# Side-chain substitutions in a minibinder against a Polaromonas HPF/RaiA protein

The target was an HPF/RaiA family ribosome-associated protein from an unclassified Polaromonas, or possibly one domain of it. Its site was mainly helical and mixed hydrophobic side chains with arginines and glutamines.

Target sequence: MEIIFESREPWLERLRGFAVRRVRQATRPLDWLAPRARVQMSDVPGATDGIDKRCQVELTAEGAGTVVVTSITRDWGSALQSALSRAIRALLRKLQPAPTHIRTRTRAITHQR

Starting 80-residue minibinder: NEIGGMSIERFIEILEEWLEELAEELEEARERRRRRDRGEYSEEEREEVALEIPFDAVSNIRDQMEIAEEILAYLRRRLA

Predicted structure:
Amino acid sequence: MEIIFESREPWLERLRGFAVRRVRQATRPLDWLAPRARVQMSDVPGATDGIDKRCQVELTAEGAGTVVVTSITRDWGSALQSALSRAIRALLRKLQPAPTHIRTRTRAITHQR
Amino acid sequence: NEIGGMSIERFIEILEEWLEELAEELEEARERRRRRDRGEYSEEEREEVALEIPFDAVSNIRDQMEIAEEILAYLRRRLA
């Protein structure tokens, strides 16, 4: 699996090993799809005098194309984990047969009432 | 019955094996956290330990296991 880690600030390069390990663990069950990942980390201004942590995860896999998810939280682990979880769910939805399209129009709310 | 060219039954097997791997890694992560909390690390390890704190491995592995369980529940329903 190819994993590209990009840090927007030089001091974030030391997170590379932890980030790459997390991505590899989270995507292991999807290896048959030949997944590729790009992870970008940056500091962003928080709501007050704090600094939030931004993590963008781009996942690409055969048959699903590409998904891109961004999470902003107070720490790197949470930002990466949130972005990875959401990206994996989005990727799997793209592999599903059209029931998702039918579900959004014809689910119980549309016809039950 | 396939997802991305993989049979549902085979994908279930892959996820079950992955959950077993995650359970082992979870226990290792818990042990590393216990040692860290007790200060059981060398001066040479100090920088690496400080970098581990924002990457809470225990919480991350538990969340990965929850995702795997969610996917398994969906796949098992498709077989029923």
């Amino acid at each position: 699996m190819e994993i590209i880690f990009e840090s927007r600030e030089p001091w974030l390069e030391r997170l590379r090993g932890f980030a790459v390990r997390r991505v590899r663990q989270a995507t292991r069950p999807l290896d048959w799809l030949a997944p590729r990942a790009r992870v970008q980390m940056s500091d962003v201004p928080g709501a007050t005098d704090g600094i939030d942590k931004r993590c963008q995860v781009e996942l690409t896999a055969e048959g699903a194309g590409t998904v891109v998810v961004t999470s902003i939280t107070r720490d790197w682990g949470s930002a990466l984990q949130s972005a990875l979880s959401r990206a994996i769910r989005a990727l799997l939805r793209k592999l599903q047969p059209a029931p998702t399209h039918i579900r959004t129009r014809t689910r119980a709310i549309t016809h039950q009432r | 019955n396939e997802i991305g060219g993989m049979s549902i039954e085979r994908f279930i097997e892959i996820l079950e094996e992955w959950l077993e791997e995650l359970a082992e890694e979870l226990e290792e992560a818990r042990e590393r956290r216990r040692r860290r909390d007790r200060g059981e690390y060398s001066e040479e390890e100090r920088e690496e330990v400080a970098l581990e704190i924002p990457f809470d491995a225990v919480s991350n592995i538990r969340d990965q296991m929850e995702i795997a369980e969610e996917i398994l529940a969906y796949l098992r329903r498709r077989l029923a």

All structures and binding outcomes were computed, and none was tested experimentally. Each design was made from the best one so far, called the working design.

## M6→E/E21→H/E52→D/S59→V

The binder bearing M6→E/E21→H/E52→D/S59→V fell far below the starting design in predicted binding. Loop residue M6 had packed on target W32, E21 had formed a salt bridge with target R28, and E52 had rested on target F18. The pose shifted and these interactions disappeared, although H21 still touched target R28. No single substitution could be blamed.

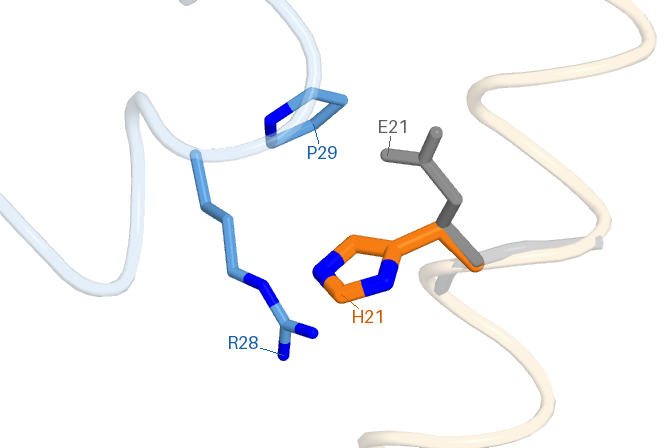
E21→H beside target R28 and P29, with the old binder laid onto the new pose (old side chain gray, new orange, target blue). These views use one predicted model apiece and draw its polar contacts as dashes; the description keeps to bonds found in a majority of the models.

## I3→W/G4→L/M6→L/I14→Y

I3→W/G4→L/M6→L/I14→Y brought a large loss of predicted affinity. L4 took over from M6 against target W32, but positions 3 and 14 no longer packed on target L95 and P29, respectively. Hydrophobic bulk alone was apparently insufficient here.

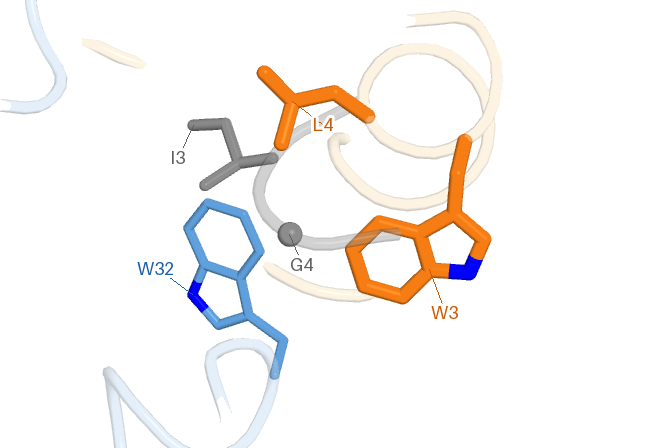
I3→W/G4→L near target W32, with the old binder laid onto the new pose.

## M6→D/E52→M

There was reason to expect much weaker binding from M6→D/E52→M. The binder could not be placed reliably, leaving its new contacts unknown. A short, charged aspartate would plausibly cover target W32 less well than methionine had.

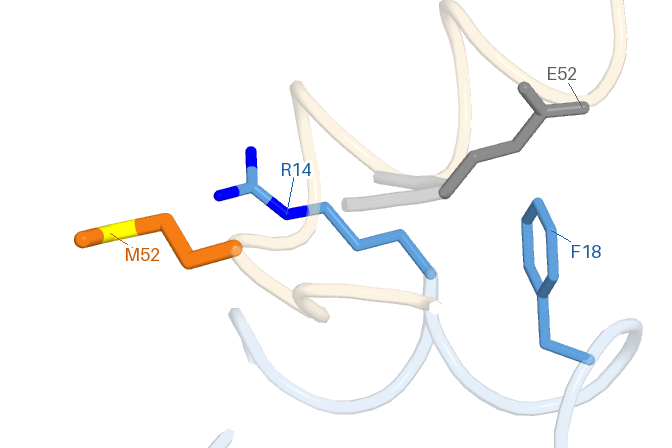
E52→M near target R14 and F18, with the variant laid onto the earlier pose.

## I3→E

With I3→E, the binder was predicted to grip far more loosely. Isoleucine had packed on target L95, whereas glutamate found no lasting partner. The pose shifted, separating binder F11 from target L30 and binder I14 from target P29. This suggested that the loop's hydrophobic contact helped seat helix 1.

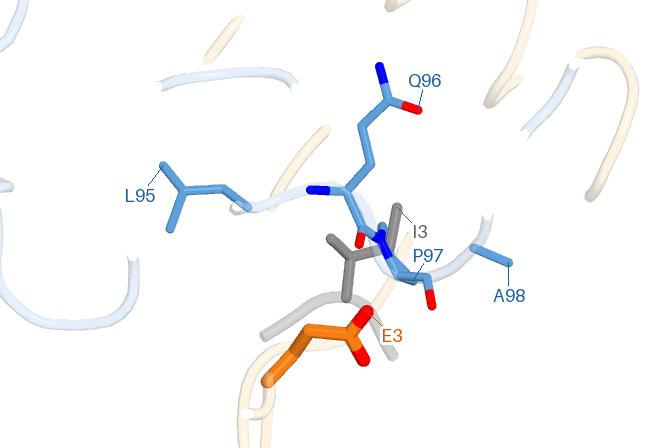
I3→E near target L95, Q96 and P97, with the old binder laid onto the new pose.

## I67→L

The binder bearing I67→L outperformed the working design in predicted binding, and the substitution was carried forward. From helix 3, isoleucine had packed on target S85, while leucine also reached target I88 and R89. The two side chains are equal in size, so leucine's branching farther from the backbone probably fitted this surface better.

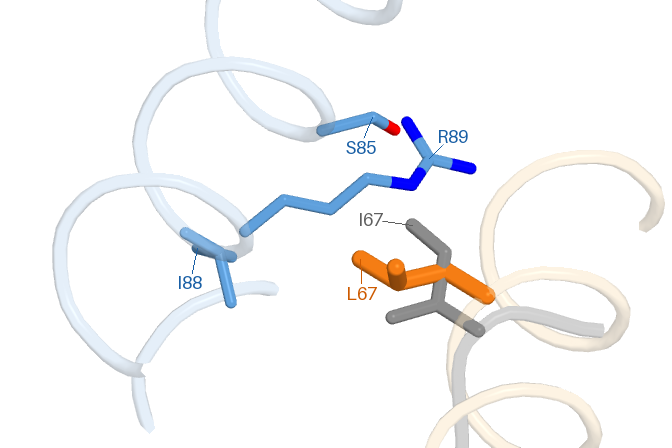
I67→L against target S85, I88 and R89.

## F11→I/L22→K/F55→L/I71→L

F11→I/L22→K/F55→L/I71→L sharply reduced predicted affinity, and no dependable pose emerged. Binder F11 had lain among target L30, W32 and L92, and binder F55 among target L15, F18, M41, W76 and G77. Smaller aliphatic residues may have underfilled both patches, although the other substitutions could also have contributed.

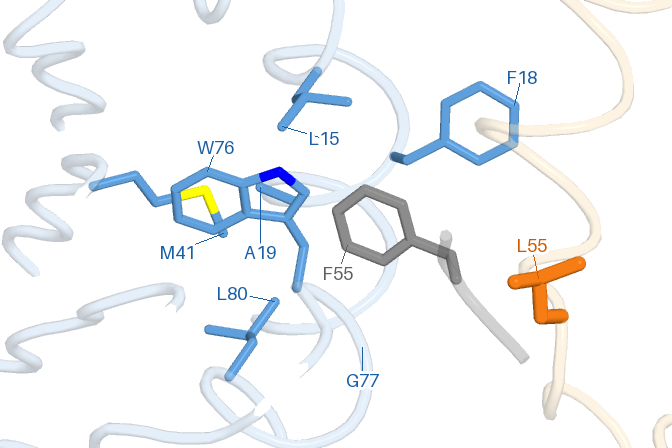
F55→L among target L15, F18, M41 and W76, with the variant laid onto the earlier pose.

## F11→L/E48→W/F55→Q/L67→S

Much weaker binding was expected from F11→L/E48→W/F55→Q/L67→S. In a shifted pose, L11 retained only target W32, neither W48 nor Q55 engaged steadily, and S67 merely grazed target S85 and R89. Packing had thinned along all three binder helices, which probably explained the loss.

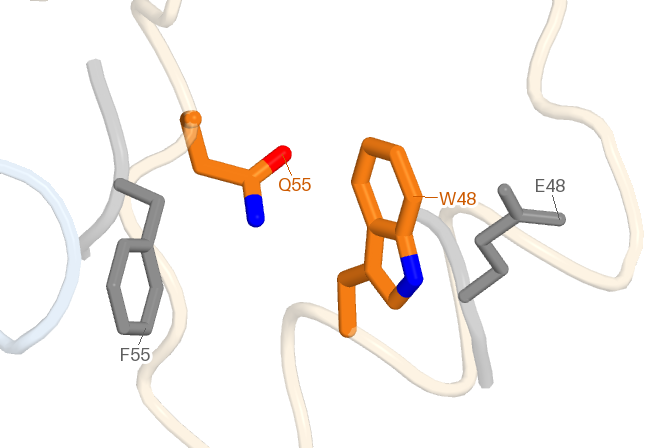
F55→Q/E48→W, with the old binder laid onto the new pose and no target residue close enough to draw.

## F11→I

Once F11→I was made alone, the predicted grip became far looser. Isoleucine kept target W32 but lost target L30 and L92. The binder moved, breaking hydrogen bonds from G4 to target W32 and from W18 to the target Q25 backbone. The phenyl ring's reach appeared necessary to span this hydrophobic patch.

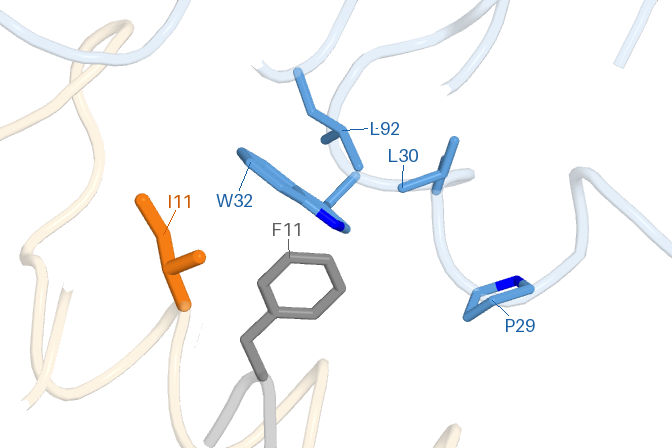
F11→I beside target P29, L30, W32 and L92.

## F11→L/L22→A/F55→D/N60→Q

The binder bearing F11→L/L22→A/F55→D/N60→Q greatly underperformed the working design in the predictions. Its placement was too uncertain for contacts to be read. Removing both phenyl rings and offering a carboxylate to a hydrophobic patch was a plausible cause.

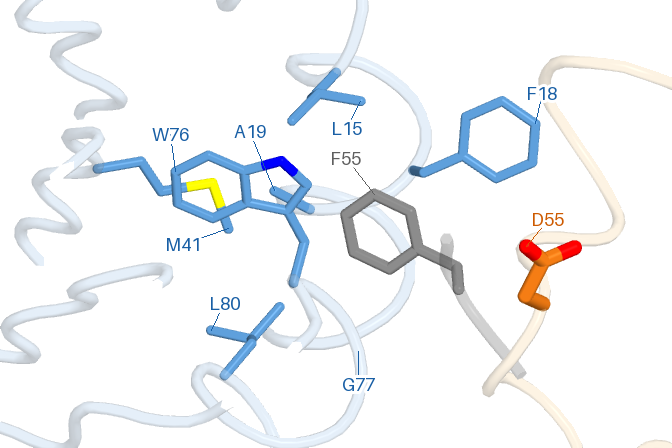
F55→D among target L15, F18, M41 and W76, with the variant laid onto the earlier pose.

## E52→F/N60→F

E52→F/N60→F lowered predicted affinity. Position 60 exchanged target G77 for target R22, Q25 and Q81, but the pose shifted, and binder positions 51 and 52 left target F18. New salt bridges to target R21 and R22 apparently did not compensate.

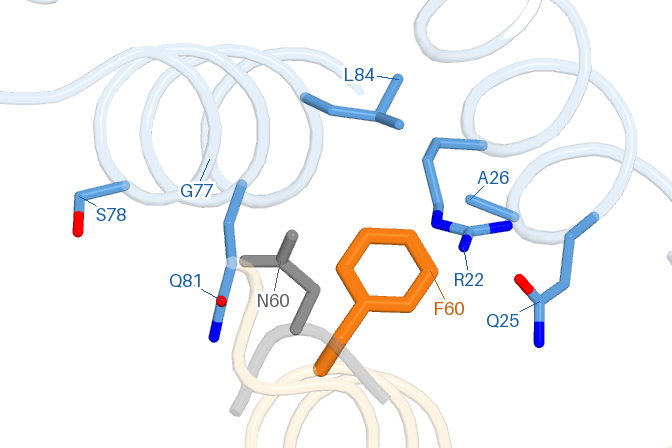
N60→F near target R22, Q25, G77 and Q81.

## E21→K/L22→K/E70→N/R78→K

There was reason to expect far weaker binding from E21→K/L22→K/E70→N/R78→K. The pose changed, and the salt bridges from E21 to target R28 and from E70 to target R89 vanished, as did the hydrogen bond from R78 to target Q96. Losing acids while adding lysines probably suited this arginine-rich surface poorly.

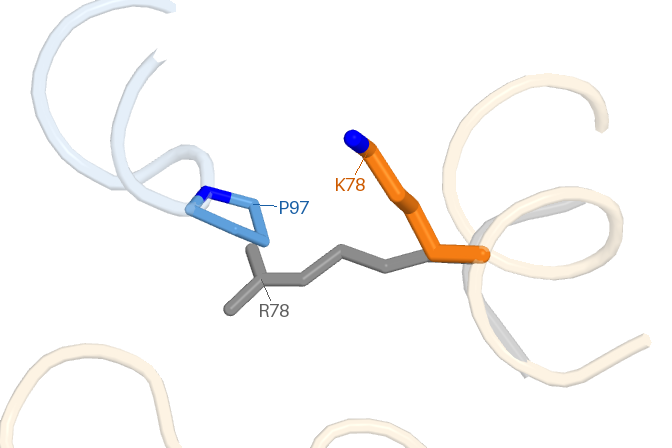
R78→K near target P97, with the old binder laid onto the new pose.

## W18→F/D63→A

With W18→F/D63→A, the binder was predicted to grip more tightly, and both substitutions were kept. Binder F18 packed on target Q25 and P29, giving up tryptophan's hydrogen bond to the target Q25 backbone, while binder Q64 gained a hydrogen bond to that glutamine. A63 touched target Q81, as aspartate had. The smaller ring may have fitted better, or alanine may have stabilized helix 3, but their effects were not separated.

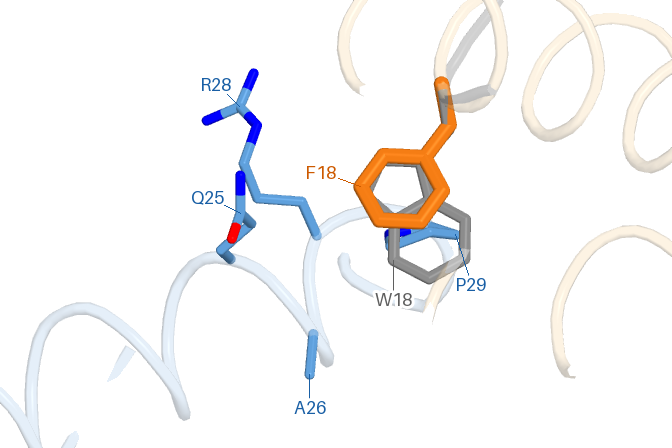
W18→F beside target Q25, A26, R28 and P29.

## E25→D

The binder bearing E25→D performed like the working design in the predictions, and E25 was retained. Either acid formed a hydrogen bond with target Q25, suggesting some tolerance for side-chain length.

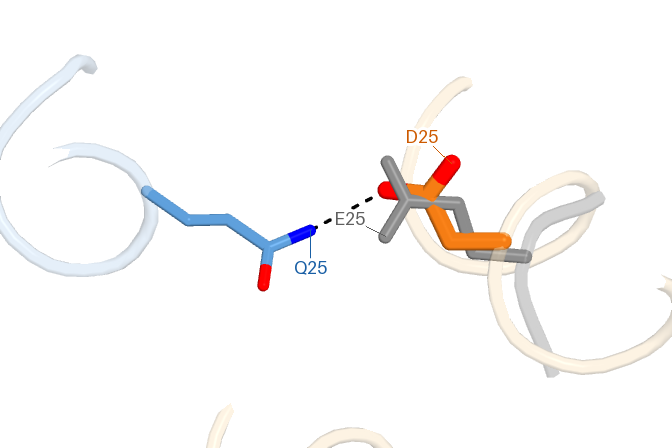
E25→D beside target Q25.

## G4→I/F55→A/L67→F/Y74→S

G4→I/F55→A/L67→F/Y74→S caused a steep fall in predicted affinity. A55 did not reach the patch around target F18, S74 lost target Q96, and I4 lacked glycine's backbone hydrogen bond to target W32. F67 still packed on target I88 and R89. With losses so dispersed, the cause could not be narrowed to one position.

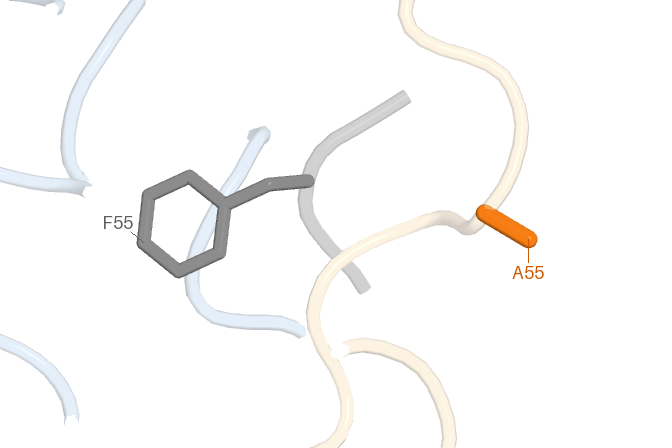
F55→A, with the old binder laid onto the new pose and no target residue close enough to draw.

## E2→T

E2→T was expected to leave binding about the same and was not adopted. Neither residue at this loop position made lasting contact with the target.

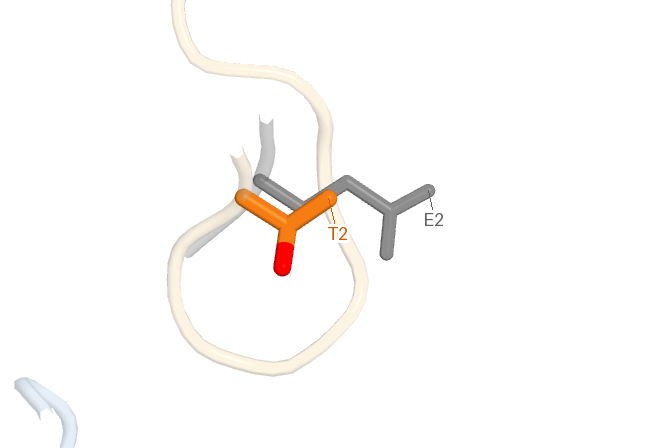
E2→T, with no target residue close enough to draw.

## P54→I/A57→P/N60→S/Q64→T

Once P54→I/A57→P/N60→S/Q64→T was made, the predicted grip tightened, and all four substitutions entered the working design. I54 packed on target W76, replacing a backbone hydrogen bond with target G77. S60 settled against target R22, and T64 formed hydrogen bonds with target R22 and Q81 instead of Q25. P57 had no steady partner. Shorter polar residues may have let helix 3 fit more closely, although no substitution was tested alone.

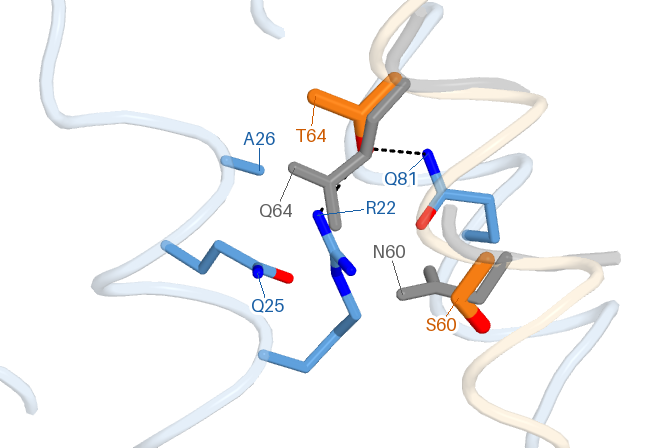
Q64→T/N60→S near target R22, Q25, A26 and Q81.

## F18→Y/S60→D

The binder bearing F18→Y/S60→D underperformed the working design in predicted binding. Y18 gained hydrogen bonds to the backbone of target Q25 and A26, and D60 formed a salt bridge with target R22, but binder T64 lost target A26 and Q81. The new polar interactions may not have repaid that loss and the cost of shedding water.

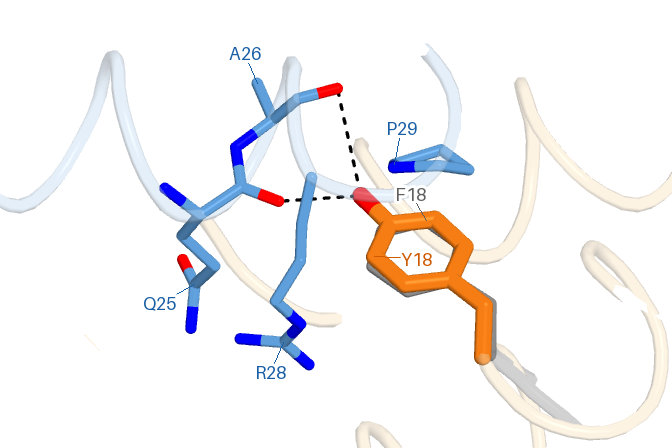
F18→Y beside target Q25, A26, R28 and P29.

## I54→E/F55→R

I54→E/F55→R reduced predicted affinity. Position 54 traded packing on target W76 for a salt bridge with target R22. F55 had contacted target L15, F18, A19, M41 and L80, whereas R55 found no stable partner in the shifted pose. An ion pair apparently could not replace this hydrophobic packing.

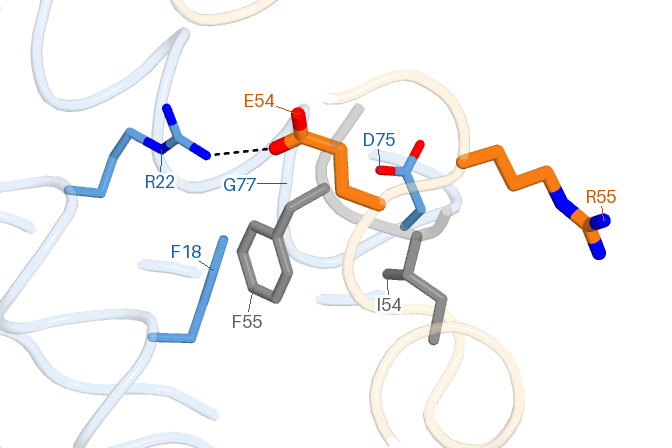
F55→R/I54→E near target F18, R22, D75 and G77, with the old binder laid onto the new pose.

## W18→F/P54→I/A57→P/N60→S/D63→A/Q64→T/L67 in the final design

The best design combined I67→L, W18→F/D63→A and P54→I/A57→P/N60→S/Q64→T. Its predicted binding was far better than that of the start, and its interface was modelled with confidence.

Final sequence: NEIGGMSIERFIEILEEFLEELAEELEEARERRRRRDRGEYSEEEREEVALEIIFDPVSSIRATMELAEEILAYLRRRLA

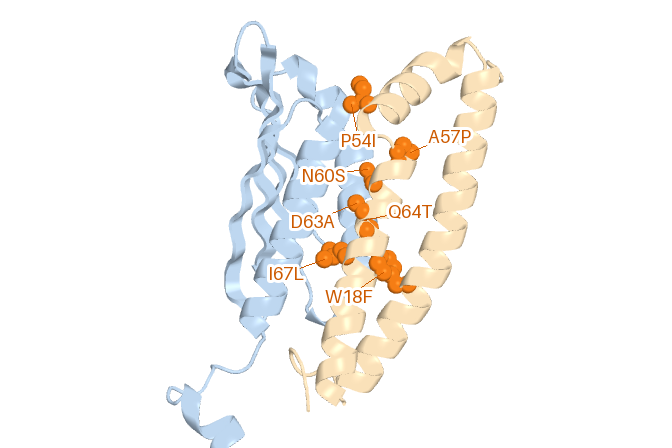
The final complex, with the target pale blue, the binder pale orange and side chains that differ from the start as orange spheres.

The predictions favored a binder anchored by two phenylalanines: F11 against target L30, W32 and L92, and F55 in the patch around target L15, F18 and M41. Single substitutions supported phenylalanine over isoleucine at binder position 11, isoleucine over glutamate at 3, and leucine over isoleucine at 67. Every design lacking F55 fared worse, although each carried other changes.

Grouped substitutions favored phenylalanine at binder position 18, isoleucine at 54, and small residues at 60, 63 and 64, facing target R22 and Q81. The best design also kept G4 and M6 beside target W32, Y74 against target Q96, and acids at 21 and 70 opposite target R28 and R89. The predictions argued against shrinking the aromatic anchors, placing charges on hydrophobic contacts, removing those acids, and adding polar bonds at the expense of existing packing.